Designing a minibinder against a tail fiber assembly protein

The surface covered by this binder lies on a tail fiber assembly protein from Enterobacteriaceae. It spans a long helix, where charged and hydrophobic side chains alternate, and a region of strands and short helices rich in aromatic residues.

Target sequence: MTGYVYSAKNNCFIEAARIEEYEAFGWDLSDVKPVSDDVFLTFTQDRTTEGVQRAAGSDGLPCWEPLPPLTKGEMQENAEIEKQKRIFEANDYMNSKQWLGKAVLGRLKDTEKVQYNAWLDYLDVLEGIDTSNPINLVWPTEPAK

Starting binder, 77 residues: QSLAVLAVRKVRRRIERSGGGGPLDLKVAASKIIEELMEVIKLSKESEESIRETEEYFDELKFLPPEEVEKKLKKVQ

Structure prediction before any mutation:
Amino acid sequence: MTGYVYSAKNNCFIEAARIEEYEAFGWDLSDVKPVSDDVFLTFTQDRTTEGVQRAAGSDGLPCWEPLPPLTKGEMQENAEIEKQKRIFEANDYMNSKQWLGKAVLGRLKDTEKVQYNAWLDYLDVLEGIDTSNPINLVWPTEPAK
Amino acid sequence: QSLAVLAVRKVRRRIERSGGGGPLDLKVAASKIIEELMEVIKLSKESEESIRETEEYFDELKFLPPEEVEKKLKKVQ
Repeated sequence: MTGYVYSAKNNCFIEAARIEEYEAFGWDLSDVKPVSDDVFLTFTQDRTTEGVQRAAGSDGLPCWEPLPPLTKGEMQENAEIEKQKRIFEANDYMNSKQWLGKAVLGRLKDTEKVQYNAWLDYLDVLEGIDTSNPINLVWPTEPAK
Repeated sequence: QSLAVLAVRKVRRRIERSGGGGPLDLKVAASKIIEELMEVIKLSKESEESIRETEEYFDELKFLPPEEVEKKLKKVQ
């Protein structure tokens, strides 16, 4: 079965062949309208980077509307993910260079010591970032690799 | 809080902000969303078991109403 319907009430697309299945799970799909594949493909795009989101139009079909700003809580969560991602990537990079083992065995070159210290300083800055206040948060620049 | 819980919440928010997170929105974005989740989860040192559970979780979401999707995402916490 092919074809899609749009439910303005639910702001979502349903495969036409599966309407009864979704209704059995408790969806109210009484308002659906058939839509073309082009409408389906257009309005299932993620355009959040362009500042718009899909919404139900007054005609019962999809439209684009301005995206509301993230809440502070959402910004806090995004900032914590970014912090942990950067910390992990820095540790992974430093481990790949084996700088700790070289230092312990007295094999760390002077150029490697400069790099290792720079990456440790970067980690210190990252670990000190307060993600509970994400407005105007500034991320440190990675040291040279 | 574990990085996996935060990543699941980020994916949920992105789905909601793009268009309400219906079953076909999940299907259309599935490979991108799974890729983003796996990148975050692998970087966080979460077990392969946790990654597999996350992938299965999103496969189950295809047919659920939005309210049920939110309930399941909260249970990952």

All structures and effects described here are predictions from a model, and none has been checked by experiment. Each variant mutates the binder and is compared with the reference, the best design so far. The first reference is the starting binder, which the model cannot place on the target with confidence.

With Lys10Met, predicted affinity increases greatly. The binder now adopts a defined position, with Met10 in its first helix resting against target Ile81. A flexible, nonpolar side chain probably suits this hydrophobic spot better than a charged one, especially with target Lys85 nearby. This variant becomes the reference.

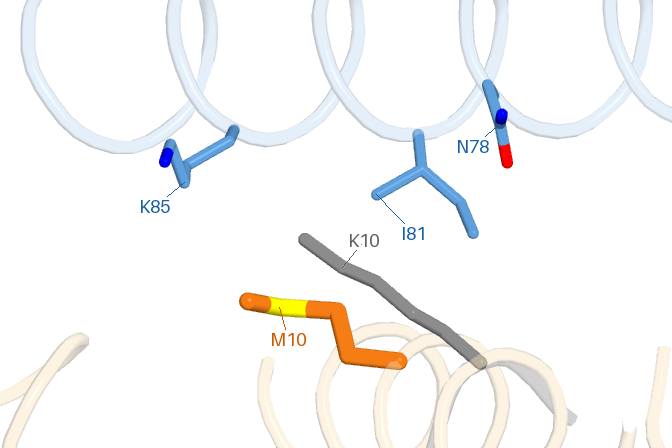
Lys10Met beside target Asn78, Ile81 and Lys85, with the old side chain in gray, the new one in orange and target residues in blue. Dashes in these pictures mark polar contacts in a single prediction; the description keeps to bonds found in a majority of the models.

Arg9Glu is disfavored by the calculation. Arg9, also in the first helix, forms a salt bridge with target Glu77, a hydrogen bond with Gln84 and a contact with Ile81. Glutamate keeps only the last. Binder Arg13 switches from target Glu74 to Glu77, but apparently cannot make up the loss. The reference stands.

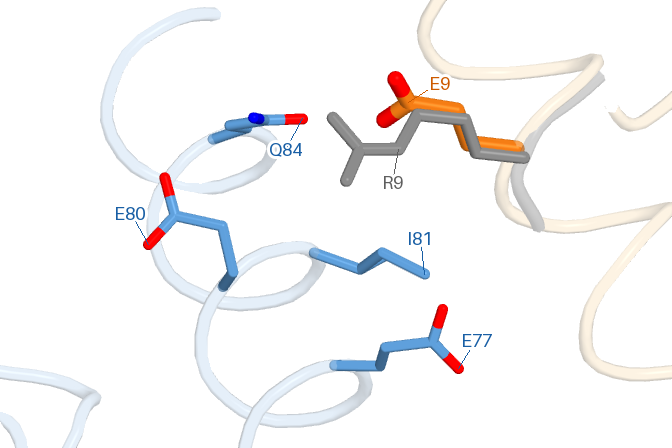
Arg9Glu with target Glu77, Glu80, Ile81 and Gln84.

Glu36Tyr + Ile41Phe leaves predicted affinity essentially unchanged. In the second helix, Tyr36 replaces a salt bridge to target Lys85 with a hydrogen bond and packing against the same residue. In the following loop, Phe41 still touches target Phe88 and Glu89 but loses Asp92. Gains and losses may cancel, and neither mutation is kept.

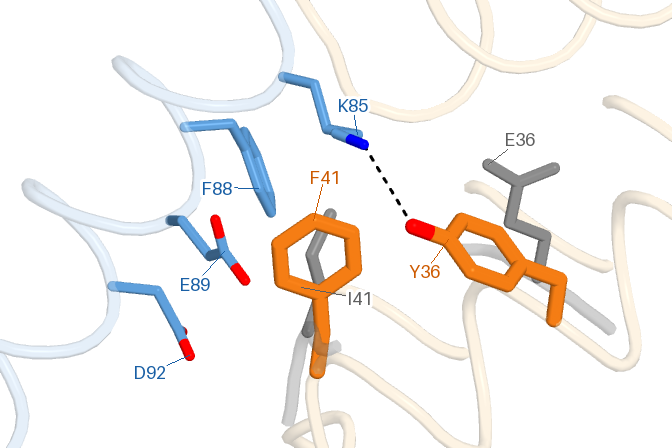
Glu36Tyr and Ile41Phe with target Lys85, Phe88, Glu89 and Asp92.

For Asp25Gly + Lys42Glu, predicted binding is much weaker, and the binder's placement becomes uncertain. In the reference, Asp25 in the second helix pairs with target Arg54, while loop residue Lys42 makes a backbone hydrogen bond with target Asp92. Glycine removes the charge pair and may loosen the helix, whereas glutamate could repel Asp92. Either might be responsible, and both are dropped.

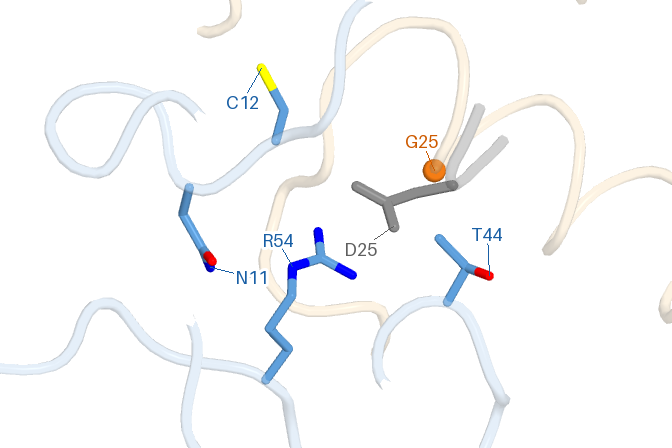
Asp25Gly with target Asn11, Cys12, Thr44 and Arg54.

Pro65Arg makes no appreciable difference to predicted binding. The loop proline only grazes target Trp27, and the longer arginine lies against it. That added contact brings no clear benefit, so proline stays.

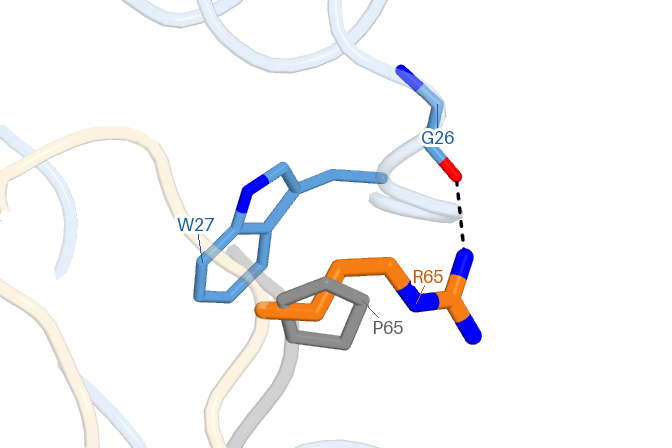
Pro65Arg with target Gly26 and Trp27.

Arg12Glu + Leu64Lys sharply decreases predicted affinity. The first helix loses the salt bridge from Arg12 to target Glu77, and the loop loses the faint contact of Leu64 with target Trp27. Neither replacement finds a lasting partner, and the binder shifts on the target. Charge reversal beside Glu77 is a plausible cause, though it is not tested alone here. The pair is discarded.

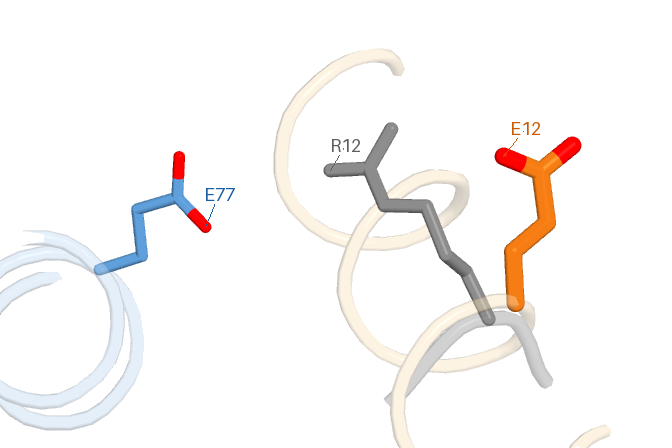
Arg12Glu with target Glu77.

Predicted binding is weaker with Met10Ser + Phe63Ile. Serine hardly reaches target Ile81. Loop residue Phe63 had nestled against target Glu21, Tyr22 and Phe25, with a backbone hydrogen bond to Trp27, and isoleucine maintains none of this. Two separate patches thus lose hydrophobic contact, so the cost cannot be assigned to one. Met10 and Phe63 remain.

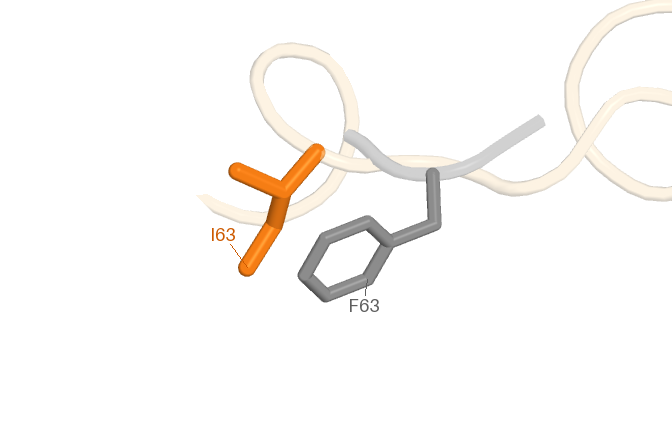
Phe63Ile, with the old binder overlaid on the new pose and no target residue near enough to draw.

The calculation strongly disfavors Leu37Phe, which is not kept. Neither side chain at this second-helix position makes persistent contact with the target, so direct contacts do not explain the result. The bulkier ring may disturb the binder's own packing: elsewhere, binder Leu6 loses target Gln84 and binder Arg14 loses its packing on target Asp46.

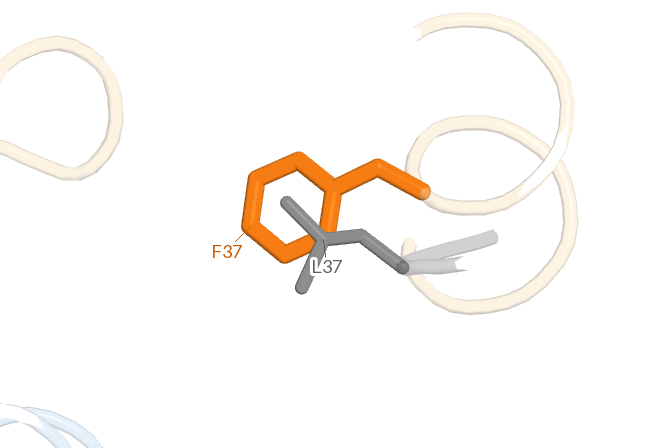
Leu37Phe, with the old binder overlaid on the new pose and no target residue within drawing range.

With Leu6Gln + Arg12Lys, predicted affinity decreases steeply, and no reliable binding position emerges. Leu6 in the first helix had lain against target Ile81, Gln84, Lys85 and Phe88, a patch that polar glutamine may suit poorly. Lysine preserves the charge of Arg12 but might pair less well with target Glu77. The effects cannot be separated, and the reference holds.

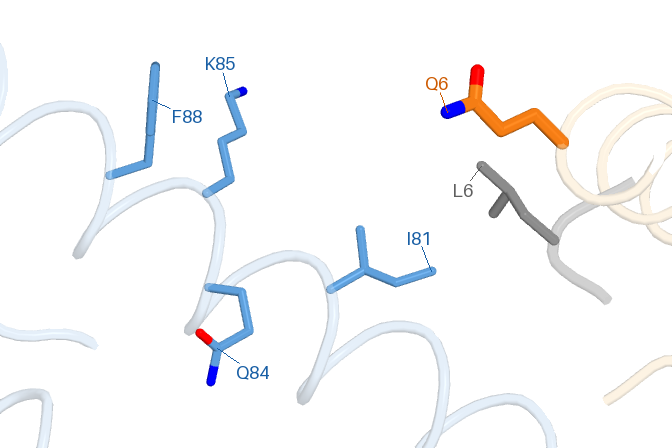
Leu6Gln with target Ile81, Gln84, Lys85 and Phe88.

Asp25Leu + Pro65Val gives much weaker predicted binding, again without a dependable placement. Leucine cannot form the salt bridge to target Arg54, and valine replaces a proline that only brushes target Trp27. Both variants lacking Asp25 fare badly, which suggests that its charge matters, although each carries a second mutation. This pair is also set aside.

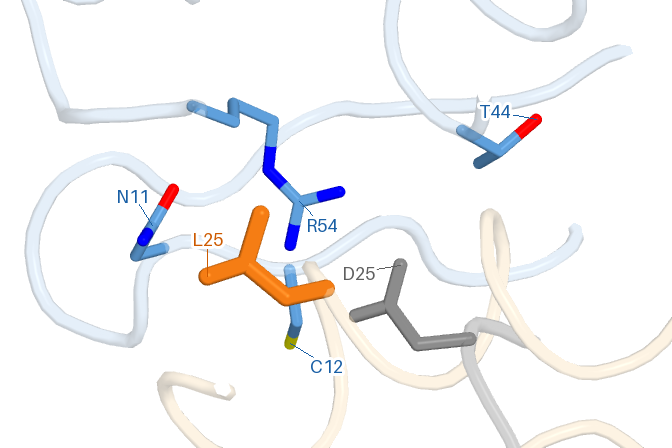
Asp25Leu, with the variant overlaid on the earlier design's pose, beside target Asn11, Cys12, Thr44 and Arg54.

Glu36Leu decreases predicted affinity. The salt bridge to target Lys85 disappears, and leucine makes no lasting contact in its place. Since the earlier variant with hydrogen-bonding Tyr36 held level, this position seems to need a polar group that can reach Lys85. Glutamate is retained.

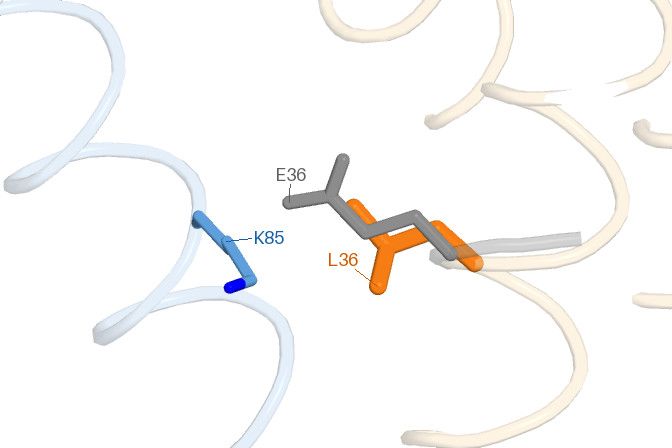
Glu36Leu with target Lys85.

Leu24Val is neither favored nor disfavored by the calculation. Leu24 in the second helix sits among target Tyr4, Phe13, Ile14, Glu15 and Phe40. The smaller valine keeps the two phenylalanines, gives up the rest and adds Thr44. Covering those rings may be enough, but with no gain the reference keeps leucine.

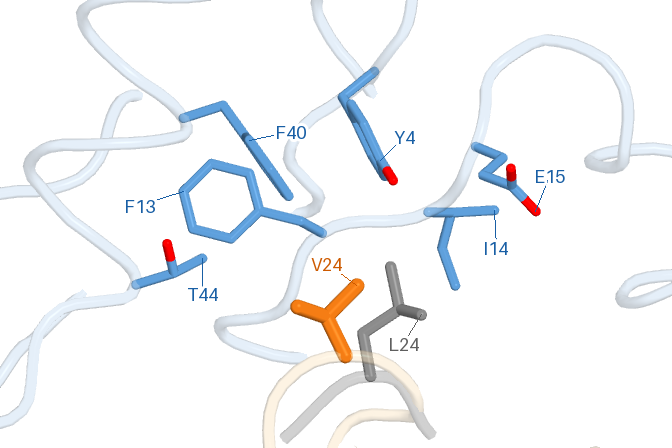
Leu24Val with target Tyr4, Phe13, Ile14, Glu15, Phe40 and Thr44.

Predicted binding is stronger for Leu6Ile + Leu43Tyr. Ile6 loses target Ile81 but stays against Gln84, Lys85 and Phe88. Loop residue Leu43 had no persistent partner, whereas Tyr43 lies against target Asp92, Tyr93 and Lys145, with a hydrogen bond to Lys145 and a backbone hydrogen bond to Asp92. Binder Ser44 and Ser47 also gain hydrogen bonds to Asp92. The new contacts cluster around this loop, though neither mutation is tested alone. Both enter the new reference.

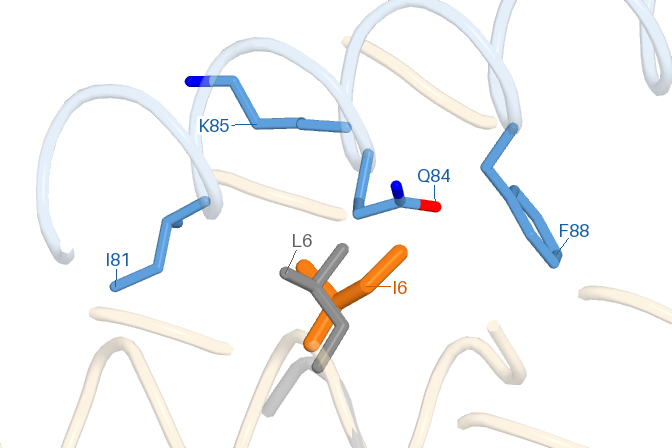
Leu6Ile with target Ile81, Gln84, Lys85 and Phe88.

Leu3Ile + Arg9Glu is disfavored by the calculation. Near the start of the first helix, Ile3 touches target Phe88 just as leucine does. Glu9 keeps its contact with target Ile81 but turns the salt bridge with Glu77 into a close approach of two negative charges. This agrees with the earlier result for Arg9Glu alone, and neither mutation is adopted.

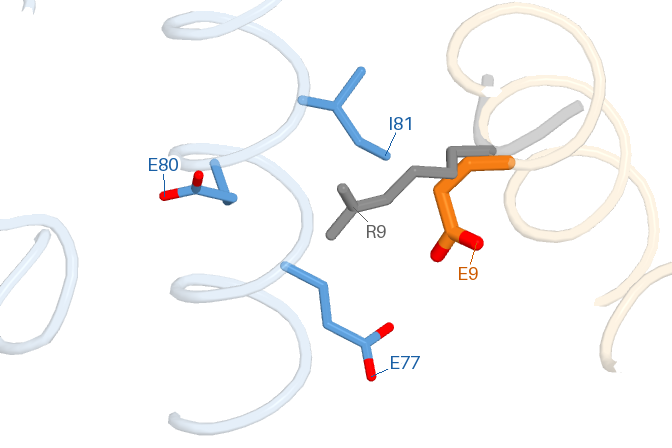
Arg9Glu with target Glu77, Glu80 and Ile81.

Arg13Ile + Glu48Gln produces a large increase in predicted affinity. Arg13 in the first helix had touched target Glu74, Glu77 and Ile81, forming a salt bridge with Glu74 and a hydrogen bond with Asn78. Ile13 touches only Glu77, against which binder Arg9 now also packs, while binder Ile6 loses target Lys85 and Phe88. Position 48, in the third helix, has no stable target contact before or after. The contacts do not explain the gain; relief of crowding among the first helix's arginines is one possibility. This variant becomes the reference.

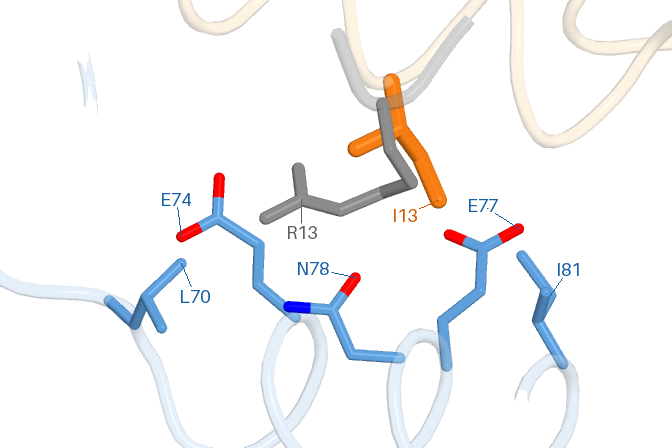
Arg13Ile with target Leu70, Glu74, Glu77, Asn78 and Ile81.

After Leu3Val, predicted affinity stays about the same. Valine still meets target Phe88, and binder Ile6 regains contact with that ring. The site appears to tolerate a smaller hydrophobic side chain, and the reference is unchanged.

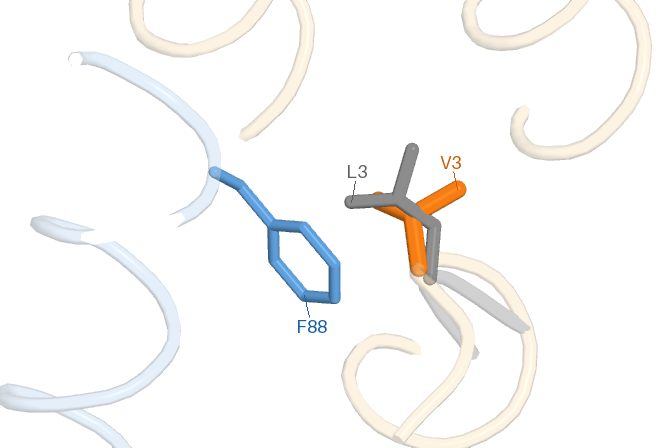
Leu3Val with target Phe88.

The best design overall therefore carries Leu6Ile + Lys10Met + Arg13Ile + Leu43Tyr + Glu48Gln. Its predicted binding is much stronger than that of the starting binder, and its interface is modelled with confidence.

Final binder: QSLAVIAVRMVRIRIERSGGGGPLDLKVAASKIIEELMEVIKYSKESQESIRETEEYFDELKFLPPEEVEKKLKKVQ

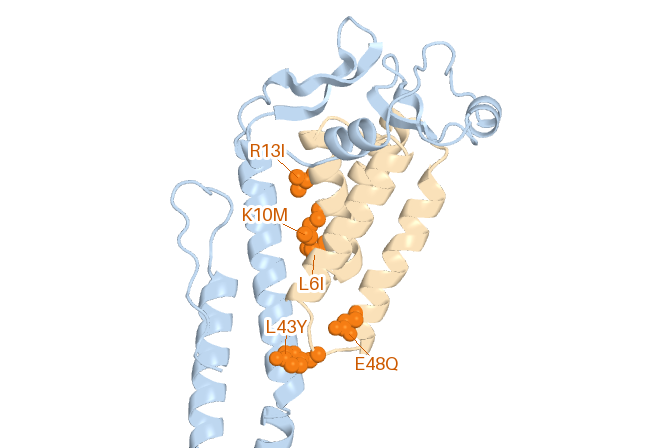
The whole final complex, with the target in pale blue, the binder in pale orange and side chains that differ from the start as orange spheres.

Against this target, the predictions favor a hydrophobic stripe at binder positions 3, 6 and 10, covering the target helix from Ile81 to Phe88. Methionine in place of lysine at 10 is the clearest single gain. Charged partners flank that stripe: binder Arg9 and Arg12 for target Glu77, and binder Glu36 for target Lys85. Farther along, binder Asp25 pairs with target Arg54. The evidence is direct for positions 9 and 36, and comes from paired mutations for 12 and 25.

The favored design also places aliphatic position 24 against target Phe13 and Phe40, aromatic Phe63 against target Tyr22 and Phe25, and Tyr43 against target Asp92 and Tyr93. Isoleucine at 13, introduced together with glutamine at 48, shows that a salt bridge to target Glu74 is dispensable in the model. The predictions argue against acidic side chains facing Glu77, leucine at 36 and phenylalanine at 37, and, less directly, against polar replacements at 6 and 10 or removal of the charge at 25.